Nanobody variants against a probable glycine cleavage system H protein

The target is the probable glycine cleavage system H protein of Candidatus Methanomassiliicoccus intestinalis.

Target sequence: MADGNEVRDDRYYSKTHEWILIEGDTAKIGMTDYAQEQMSELVYAELPAVGKKYQQGDLFGQVESIKTVAAVNCPADCEVMEINSEIMNDPLIINQSPYDKGWFAVVKIDKPDLSNLLNPEEYRKHIGL

Starting nanobody, numbered sequentially along the chain: DVQLVESGGGLVQPGGSLRLSCAASGRTVRLMATGWFRQAPGKEREFVVAIRPNGNTEDAVSLEGRFTISRDNAKNTVYLQINSLRPEDTAVYYCASILGGLFIERFDEDDVDYWGQGTLVTVSS

The predicted pose of the binder on its target:
Amino acid sequence: MADGNEVRDDRYYSKTHEWILIEGDTAKIGMTDYAQEQMSELVYAELPAVGKKYQQGDLFGQVESIKTVAAVNCPADCEVMEINSEIMNDPLIINQSPYDKGWFAVVKIDKPDLSNLLNPEEYRKHIGL
Amino acid sequence: DVQLVESGGGLVQPGGSLRLSCAASGRTVRLMATGWFRQAPGKEREFVVAIRPNGNTEDAVSLEGRFTISRDNAKNTVYLQINSLRPEDTAVYYCASILGGLFIERFDEDDVDYWGQGTLVTVSS
């Protein structure tokens, strides 16, 4: 079940392996299939604070496996509207469904700076595909 | 915002040893890859050694293992131990960090997110 190469065509990506799916003035944020594969099975996820504003590049959260810890960096300026409490209870959801059930937060955005993000094809090249 | 401050540079004799420090602020060194580059007079900046969040290290093959990196998470500091110093090691040594550095195959200058100001090491001839 190694899916570490899936890249969705409907969202943008950071060089640090976060995805952002923009839907008008809101967006969902999570970590990529590549990143979850490199981490192996996750045992802990720390999510951002609801109501807090973040800038692109800020520490947005973190994930831990038995092997290591990785930062989740904020992919765009935003305000957190909702977090996915299910992945705090069961971090393996991120491994199993990084793009669908494994989202971290729903955020409000205003004119996000896409110049520092990768489109799907650029991200494929970034991870060696 | 991450800041990196190097210290420990100075004048040393050939064959000696020196330990450089890179004190980080703004983000824990557990959550980023941190490493060292150097730039000798009239030369391009070159990679020396790095440590990833998982503790794995990478060093420049040409330096023959004389450069050792370590990390103290409690002090949020990364160290460069330089042994068997040679006159060609004379350079400004820069601390550097890459925020997504756990996932990269190599510690590449083009991926560096934050640089320190540098500390001068002079090895007498």
């Amino acid at each position: 079940m190694a899916d570490g190469n899936e890249v969705r065509d409907d969202r943008y990506y950071s060089k640090t392996h976060e995805w952002i799916l923009i839907e008008g003035d809101t967006a969902k944020i999570g970590m990529t299939d590549y990143a979850q594969e490199q981490m192996s099975e996750l045992v802990y996820a720390e999510l951002p604070a609801v109501g807090k504003k973040y800038q692109q590049g800020d520490l947005f959260g973190q994930v831990e496996s038995i092997k290591t810890v990785a930062a989740v960096n904020c992919p765009a300026d935003c305000e957190v509207m909702e977090i996915n409490s299910e992945i705090m209870n069961d971090p393996l959801i991120i491994n199993q469904s990084p793009y669908d059930k494994g989202w971290f937060a729903v955020v409000k955005i205003d004119k996000p700076d896409l110049s520092n993000l990768l489109n799907p094809e650029e991200y494929r090249k970034h991870i060696g595909l | 915002d991450v800041q990196l401050v190097e210290s420990g540079g100075g004048l040393v004799q050939p064959g000696g040893s020196l330990r450089l420090s890179c004190a980080a602020s703004g983000r824990t060194v557990r959550l980023m890859a941190t490493g060292w580059f150097r730039q000798a007079p009239g030369k391009e900046r070159e990679f020396v050694v790095a440590i990833r969040p998982n503790g794995n290290t990478e060093d420049a093959v040409s330096l023959e293992g004389r450069f050792t990196i370590s990390r103290d998470n409690a002090k949020n500091t990364v160290y460069l131990q330089i042994n068997s110093l040679r006159p060609e090691d004379t350079a400004v040594y820069y601390c550097a960090s890459i925020l997504g550095g756990l996932f990269i195959e190599r510690f590449d200058e083009d991926d560096v997110d934050y640089w320190g100001q540098g500390t001068l090491v002079t090895v007498s001839s």

All structures and binding effects described here are computed, and none has been measured.

The G100P variant will presumably bind more weakly than the starting design. G100, in the nanobody's CDR3, only grazes target T16, and with proline the complex cannot be modelled reliably. Proline may deny the loop a backbone shape it needs. The change is dropped.

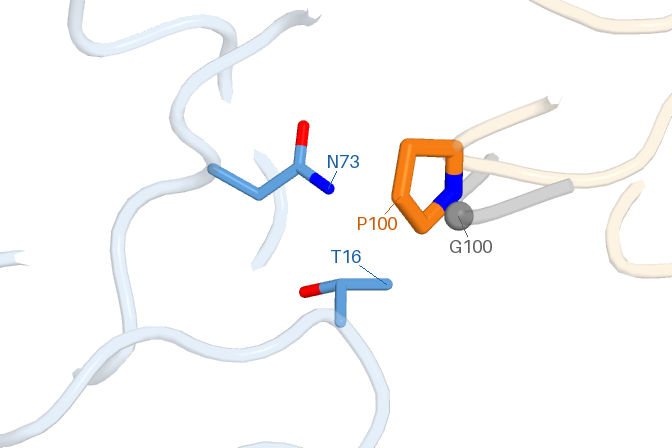
G100P with target T16 and N73, showing the old side chain in gray, the new one in orange and target residues in blue. Dashes in these pictures mark polar contacts in a single prediction; the description keeps to bonds found in a majority of the models.

In the G100V variant, predicted recognition of the target is about equal to that of the starting design. Valine brushes target T16, A71 and N73. Elsewhere, binder R30 gains a salt bridge with target E64 and binder L102 settles against target M39, while binder F103 loses its packing with target A35 and A70. These shifts may cancel out, and glycine stays.

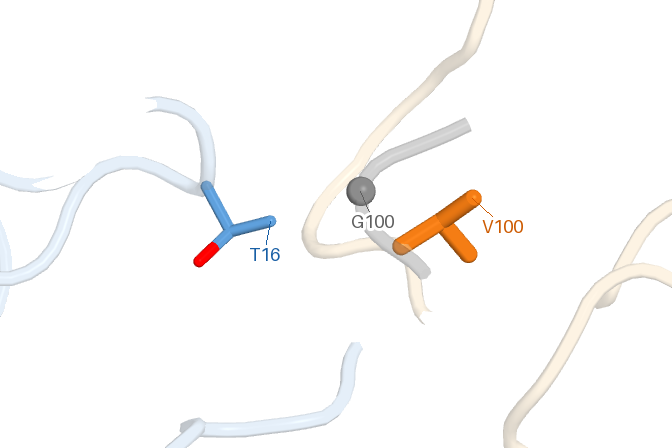
G100V with target T16.

The predicted change in binding for L99S/G100R is a decrease. Both original residues lightly touch target T16, and binder L99 also skims target G57 and N73. The variant has no dependable placement, and such slight contacts do not explain why. Neither change is kept.

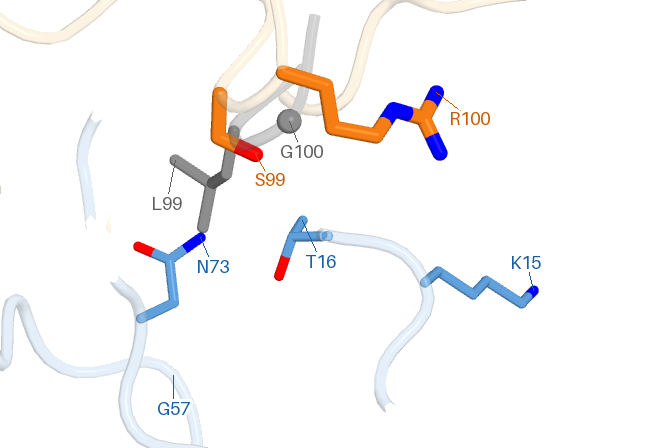
L99S/G100R with target K15, T16, G57 and N73.

It would seem that R30S leaves predicted affinity lower. R30, in CDR1, lies at the edge of target E64 and V69, and with serine the binding arrangement becomes uncertain. A long, positive side chain near the acidic glutamate may matter more than its faint contact suggests. Arginine stays.

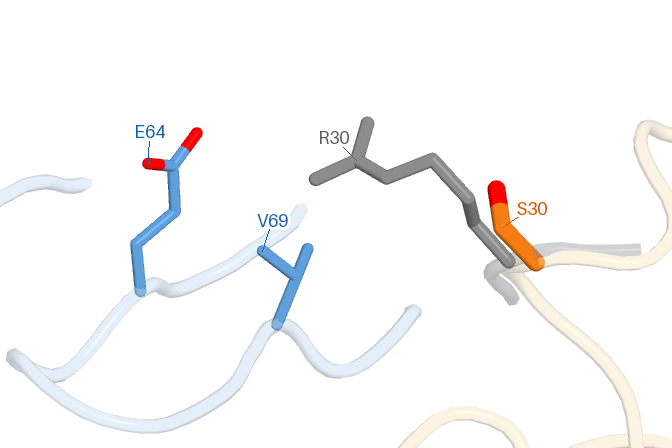
R30S with target E64 and V69.

The P53L variant is expected to bind more weakly than the starting design. P53, in CDR2, only just reaches target T68 and V69, and the leucine variant cannot be placed with confidence. Proline's compact, rigid ring may help shape the loop, and it is retained.

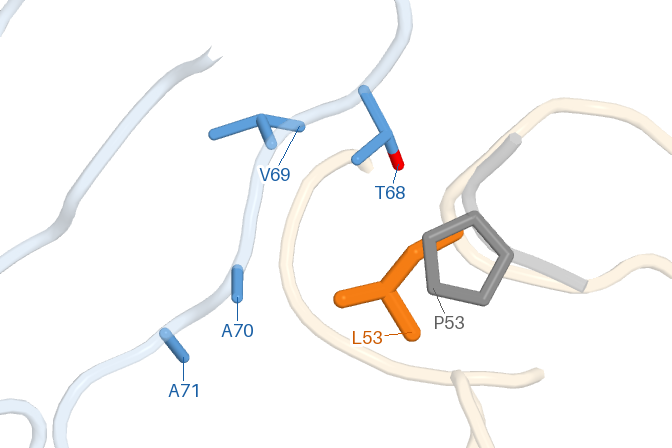
P53L with target T68, V69, A70 and A71.

In the R30W/F103L variant, modelled recognition is poorer than in the starting design. Binder F103, in CDR3, nestles among target H17, A35, Q38, M39 and A70, a site that leucine may fill less fully. Tryptophan also removes the positive charge near target E64. No reliable complex emerges, either change could be responsible, and both are dropped.

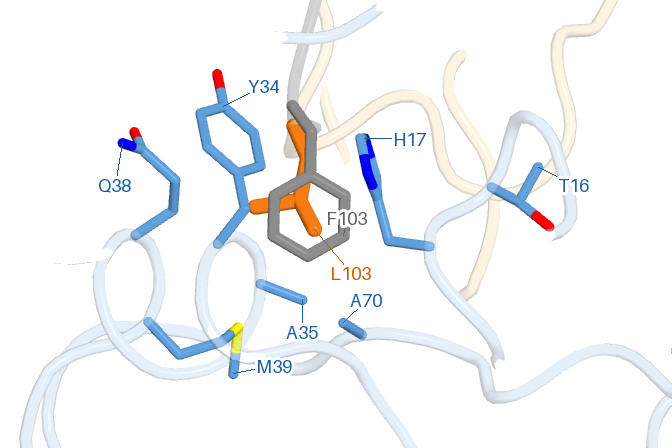
F103L with target H17, A35, Q38, M39 and A70.

For L99M/G100Y, the computed change in binding is essentially none. Methionine keeps just a light touch on target N73, while tyrosine rests against target T16, which glycine hardly reached. Binder R30 gains the salt bridge to target E64, and binder N54 and L102 pack against target T68 and M39 respectively, but binder F103 loses target A70. The added contacts bring no clear benefit, so the starting design remains the best so far.

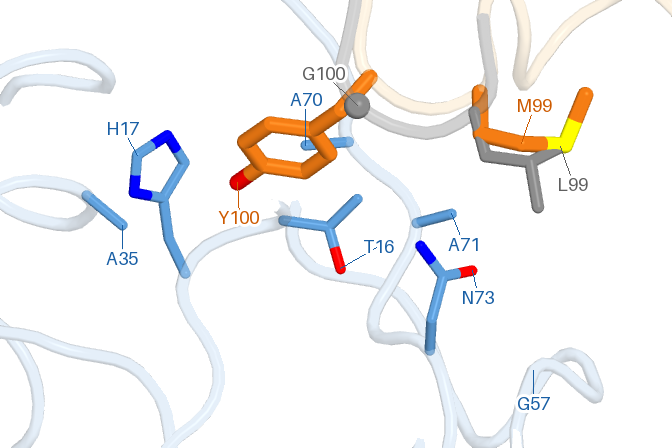
L99M/G100Y with target T16, H17, G57, A71 and N73.

R30I/L31P appears to leave predicted affinity far lower. L31, in CDR1, covers a hydrophobic patch formed by target L59, V69, A70 and A71. Proline probably covers less of it and constrains the backbone, while isoleucine takes away the neighbouring arginine's charge. The variant has no trustworthy bound structure and is set aside.

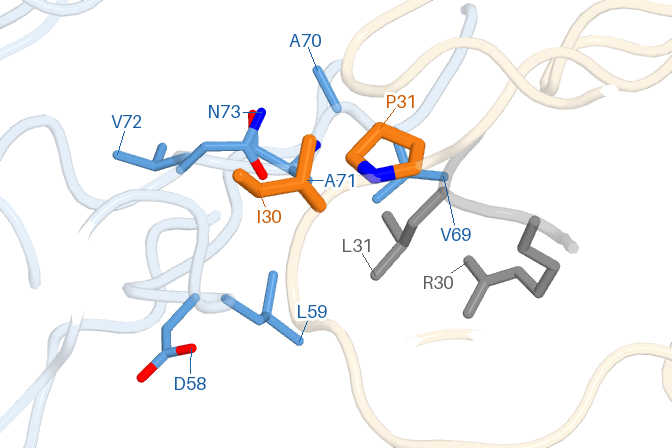
R30I/L31P laid onto the earlier design's pose, with target L59, V69, A70 and A71.

The L31Y variant is predicted to bind more weakly than the starting design. Leucine's fit against target L59, V69, A70 and A71 gives way to an uncertain placement. A larger ring with a polar tip may suit this nonpolar patch poorly, and leucine stays.

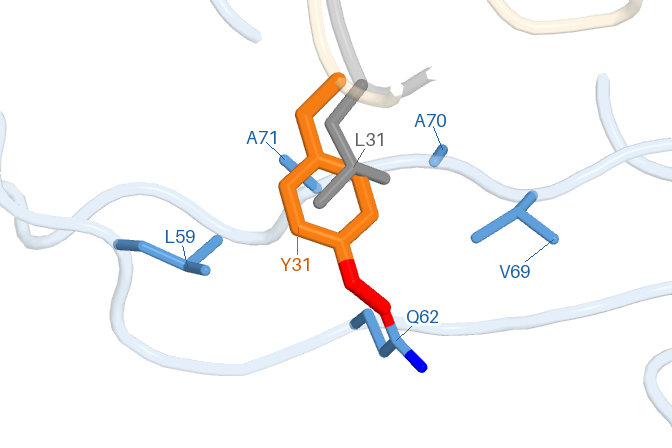
L31Y with target L59, Q62, V69, A70 and A71.

In the M32Y/E105D variant, predicted recognition is improved over the starting design. M32, in CDR1, has no lasting contact with the target, whereas tyrosine lies against target L59, A71 and N73 and hydrogen bonds to that asparagine. Binder R27 gives up its contacts with target G57, L59 and N73. Binder R30 gains a hydrogen bond to target Q62, and binder N54 packs against target T68. Position 105, in CDR3, makes no steady contact before or after, so tyrosine is the likelier cause, although no variant isolates it. Both changes are carried forward.

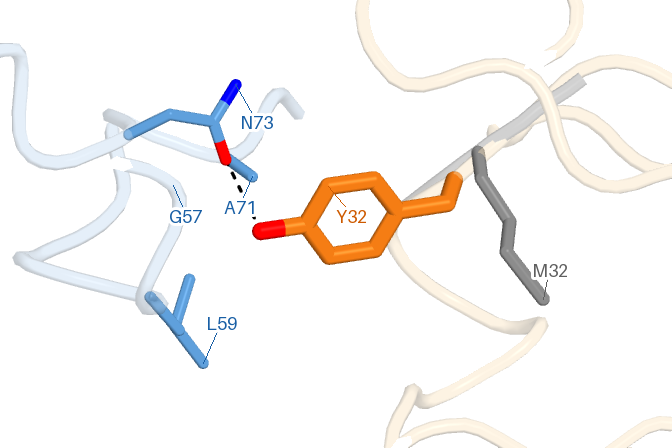
M32Y with target G57, L59, A71 and N73.

The predicted change in binding for L102S, against the best design so far, is an increase. In that design L102, in CDR3, merely brushes target M39 and A70. Serine instead hydrogen bonds to target T68 and the backbone of target V69, suggesting that a small polar group suits this strand better than a loosely held hydrophobic one. Binder R27 regains its bond to the target G57 backbone, and binder Y32 loses packing against target N73. L102S joins M32Y/E105D.

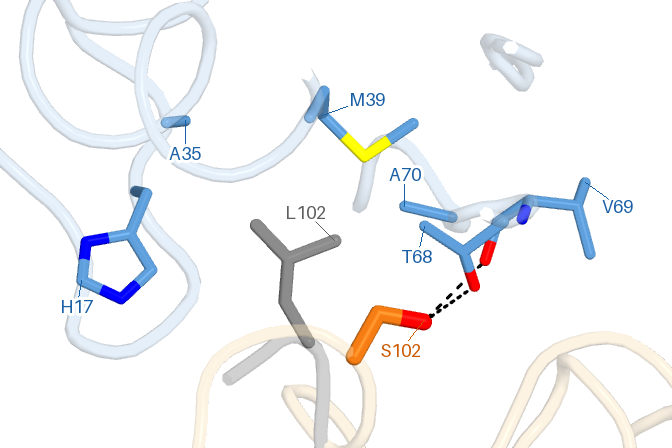
L102S with target M39, T68, V69 and A70.

It would seem that G100R/F103T leaves computed affinity far lower than in the best design so far. Threonine is probably too small and polar to replace the ring among target H17, A35, Q38, M39 and A70, and arginine adds bulk and charge near target T16. The complex is uncertain, the two effects cannot be separated, and neither change is kept.

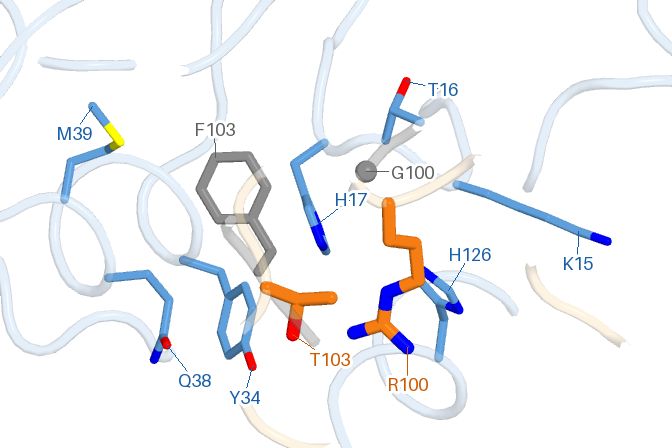
G100R/F103T with target K15, T16, H17, Q38 and M39.

The R30I/N54T variant is expected to bind much more weakly than the best design so far. Isoleucine cannot make binder R30's hydrogen bond to target Q62, and branched threonine may not sit against target T68 as N54 does in CDR2. The variant finds no convincing position on the target and is dropped.

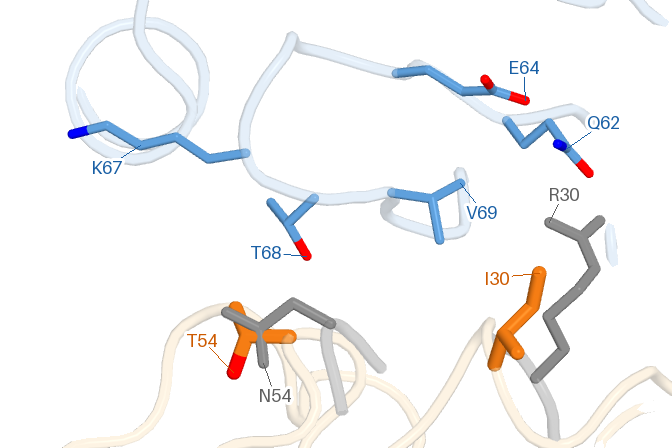
R30I/N54T with target Q62, E64, K67, T68 and V69.

In the R27L/Y32K variant, modelled recognition is far poorer than in the best design so far. Leucine lacks the side-chain donors with which R27, in CDR1, can bond to the target G57 backbone. Lysine removes the tyrosine that rests on target A71 and bonds to target N73. The new contacts cannot be established, and both changes are discarded.

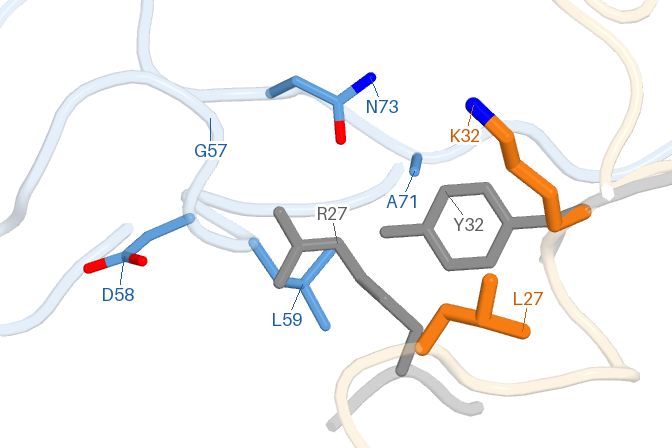
R27L/Y32K laid onto the earlier design's pose, with target G57, L59, A71 and N73.

For L99A/F103Y, the predicted change in binding is a large increase. Alanine skims target T16 and N73 as leucine did, and tyrosine meets the same target residues as phenylalanine. Elsewhere, binder Y32 recovers packing against target L59 and N73, and binder N54 gains a hydrogen bond to the target K67 backbone. Binder R27 loses its bond to target G57, and binder L31 slips off target A71. Tyrosine may suit its partly polar site, or alanine may let CDR3 settle differently, but the contacts do not show which. Both changes are carried forward.

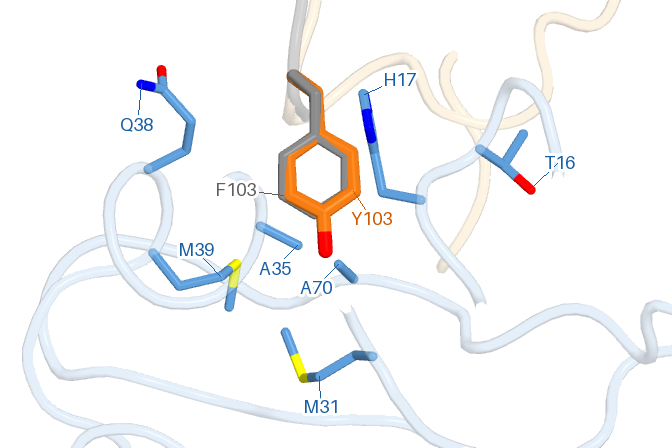
F103Y with target H17, M31, A35, Q38, M39 and A70.

P53V appears to leave predicted affinity far lower than in the best design so far. Binder P53 now packs against target V69, and valine does the same, so contacts do not explain the loss. As with P53L, the cause may be the loss of proline's hold on the CDR2 backbone. Proline stays.

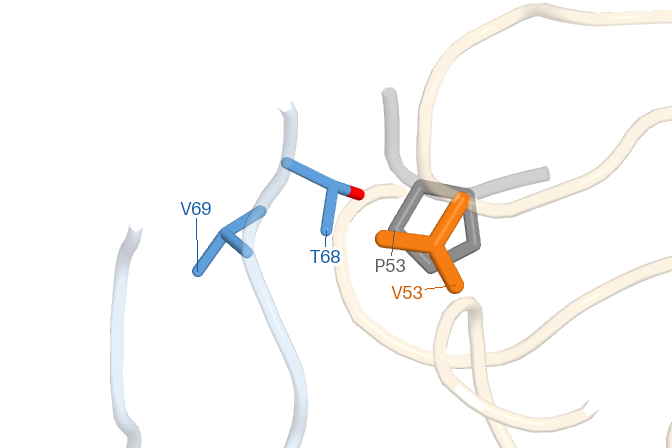
P53V with target T68 and V69.

The Y32W/S102T variant is predicted to bind much more weakly than the best design so far. Tryptophan lacks the tyrosine hydroxyl and may fit poorly against target L59, A71 and N73. Threonine keeps a hydroxyl, but its extra methyl may hinder the bond to the target V69 backbone. With no reliable complex, either explanation remains possible. Neither change is kept.

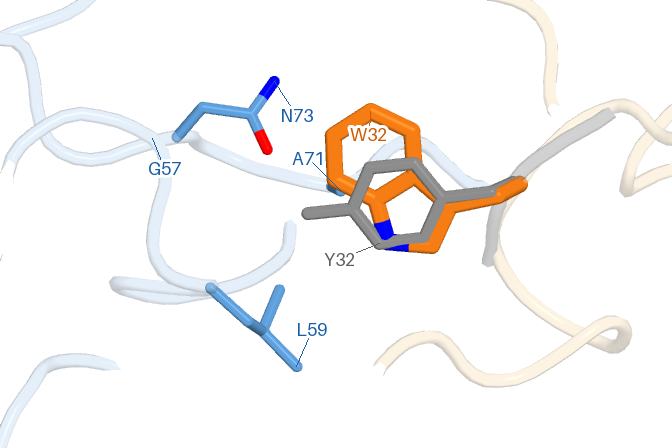
Y32W laid onto the earlier design's pose, with target G57, L59, A71 and N73.

The best design overall is M32Y/L99A/L102S/F103Y/E105D. Its interface is modelled with confidence, and it is predicted to bind far better than the starting design.

Final sequence: DVQLVESGGGLVQPGGSLRLSCAASGRTVRLYATGWFRQAPGKEREFVVAIRPNGNTEDAVSLEGRFTISRDNAKNTVYLQINSLRPEDTAVYYCASIAGGSYIDRFDEDDVDYWGQGTLVTVSS

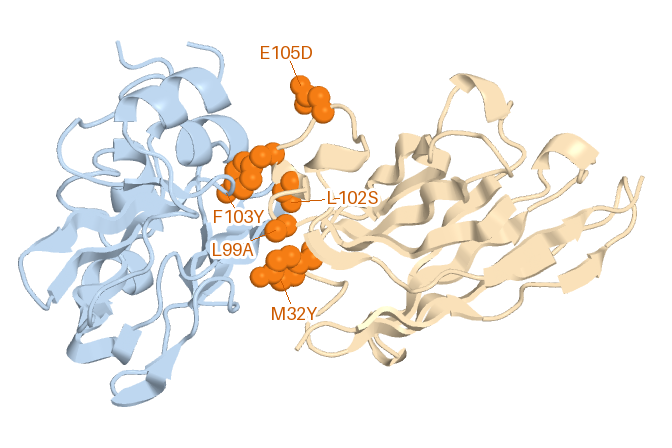
The whole final complex, with the target in pale blue, the binder in pale orange and the side chains that differ from the start as orange spheres.

The predictions favor a binder that presents two aromatic side chains to this target. Binder Y32 covers target L59, A71 and N73 and hydrogen bonds to the asparagine, while binder Y103 sits among target H17, A35, Q38, M39 and A70. Each arrives with a partner change, E105D and L99A respectively, so neither earns sole credit. Leucine is favored at binder position 31, against target L59, Q62 and V69, and proline at 53, against target V69. Polar side chains complete the interface: binder R30 bonds to target Q62, binder N54 to the target K67 backbone, and the small binder S102 to the target V69 backbone.

The predictions argue against serine at binder position 30, tyrosine at 31, leucine or valine at 53, and proline at 100, although that position tolerates valine, or tyrosine alongside L99M. On the less direct evidence of paired changes, they also disfavor hydrophobic residues at 30, proline at 31, lysine or tryptophan at 32, arginine at 100, and smaller, nonaromatic residues at 103.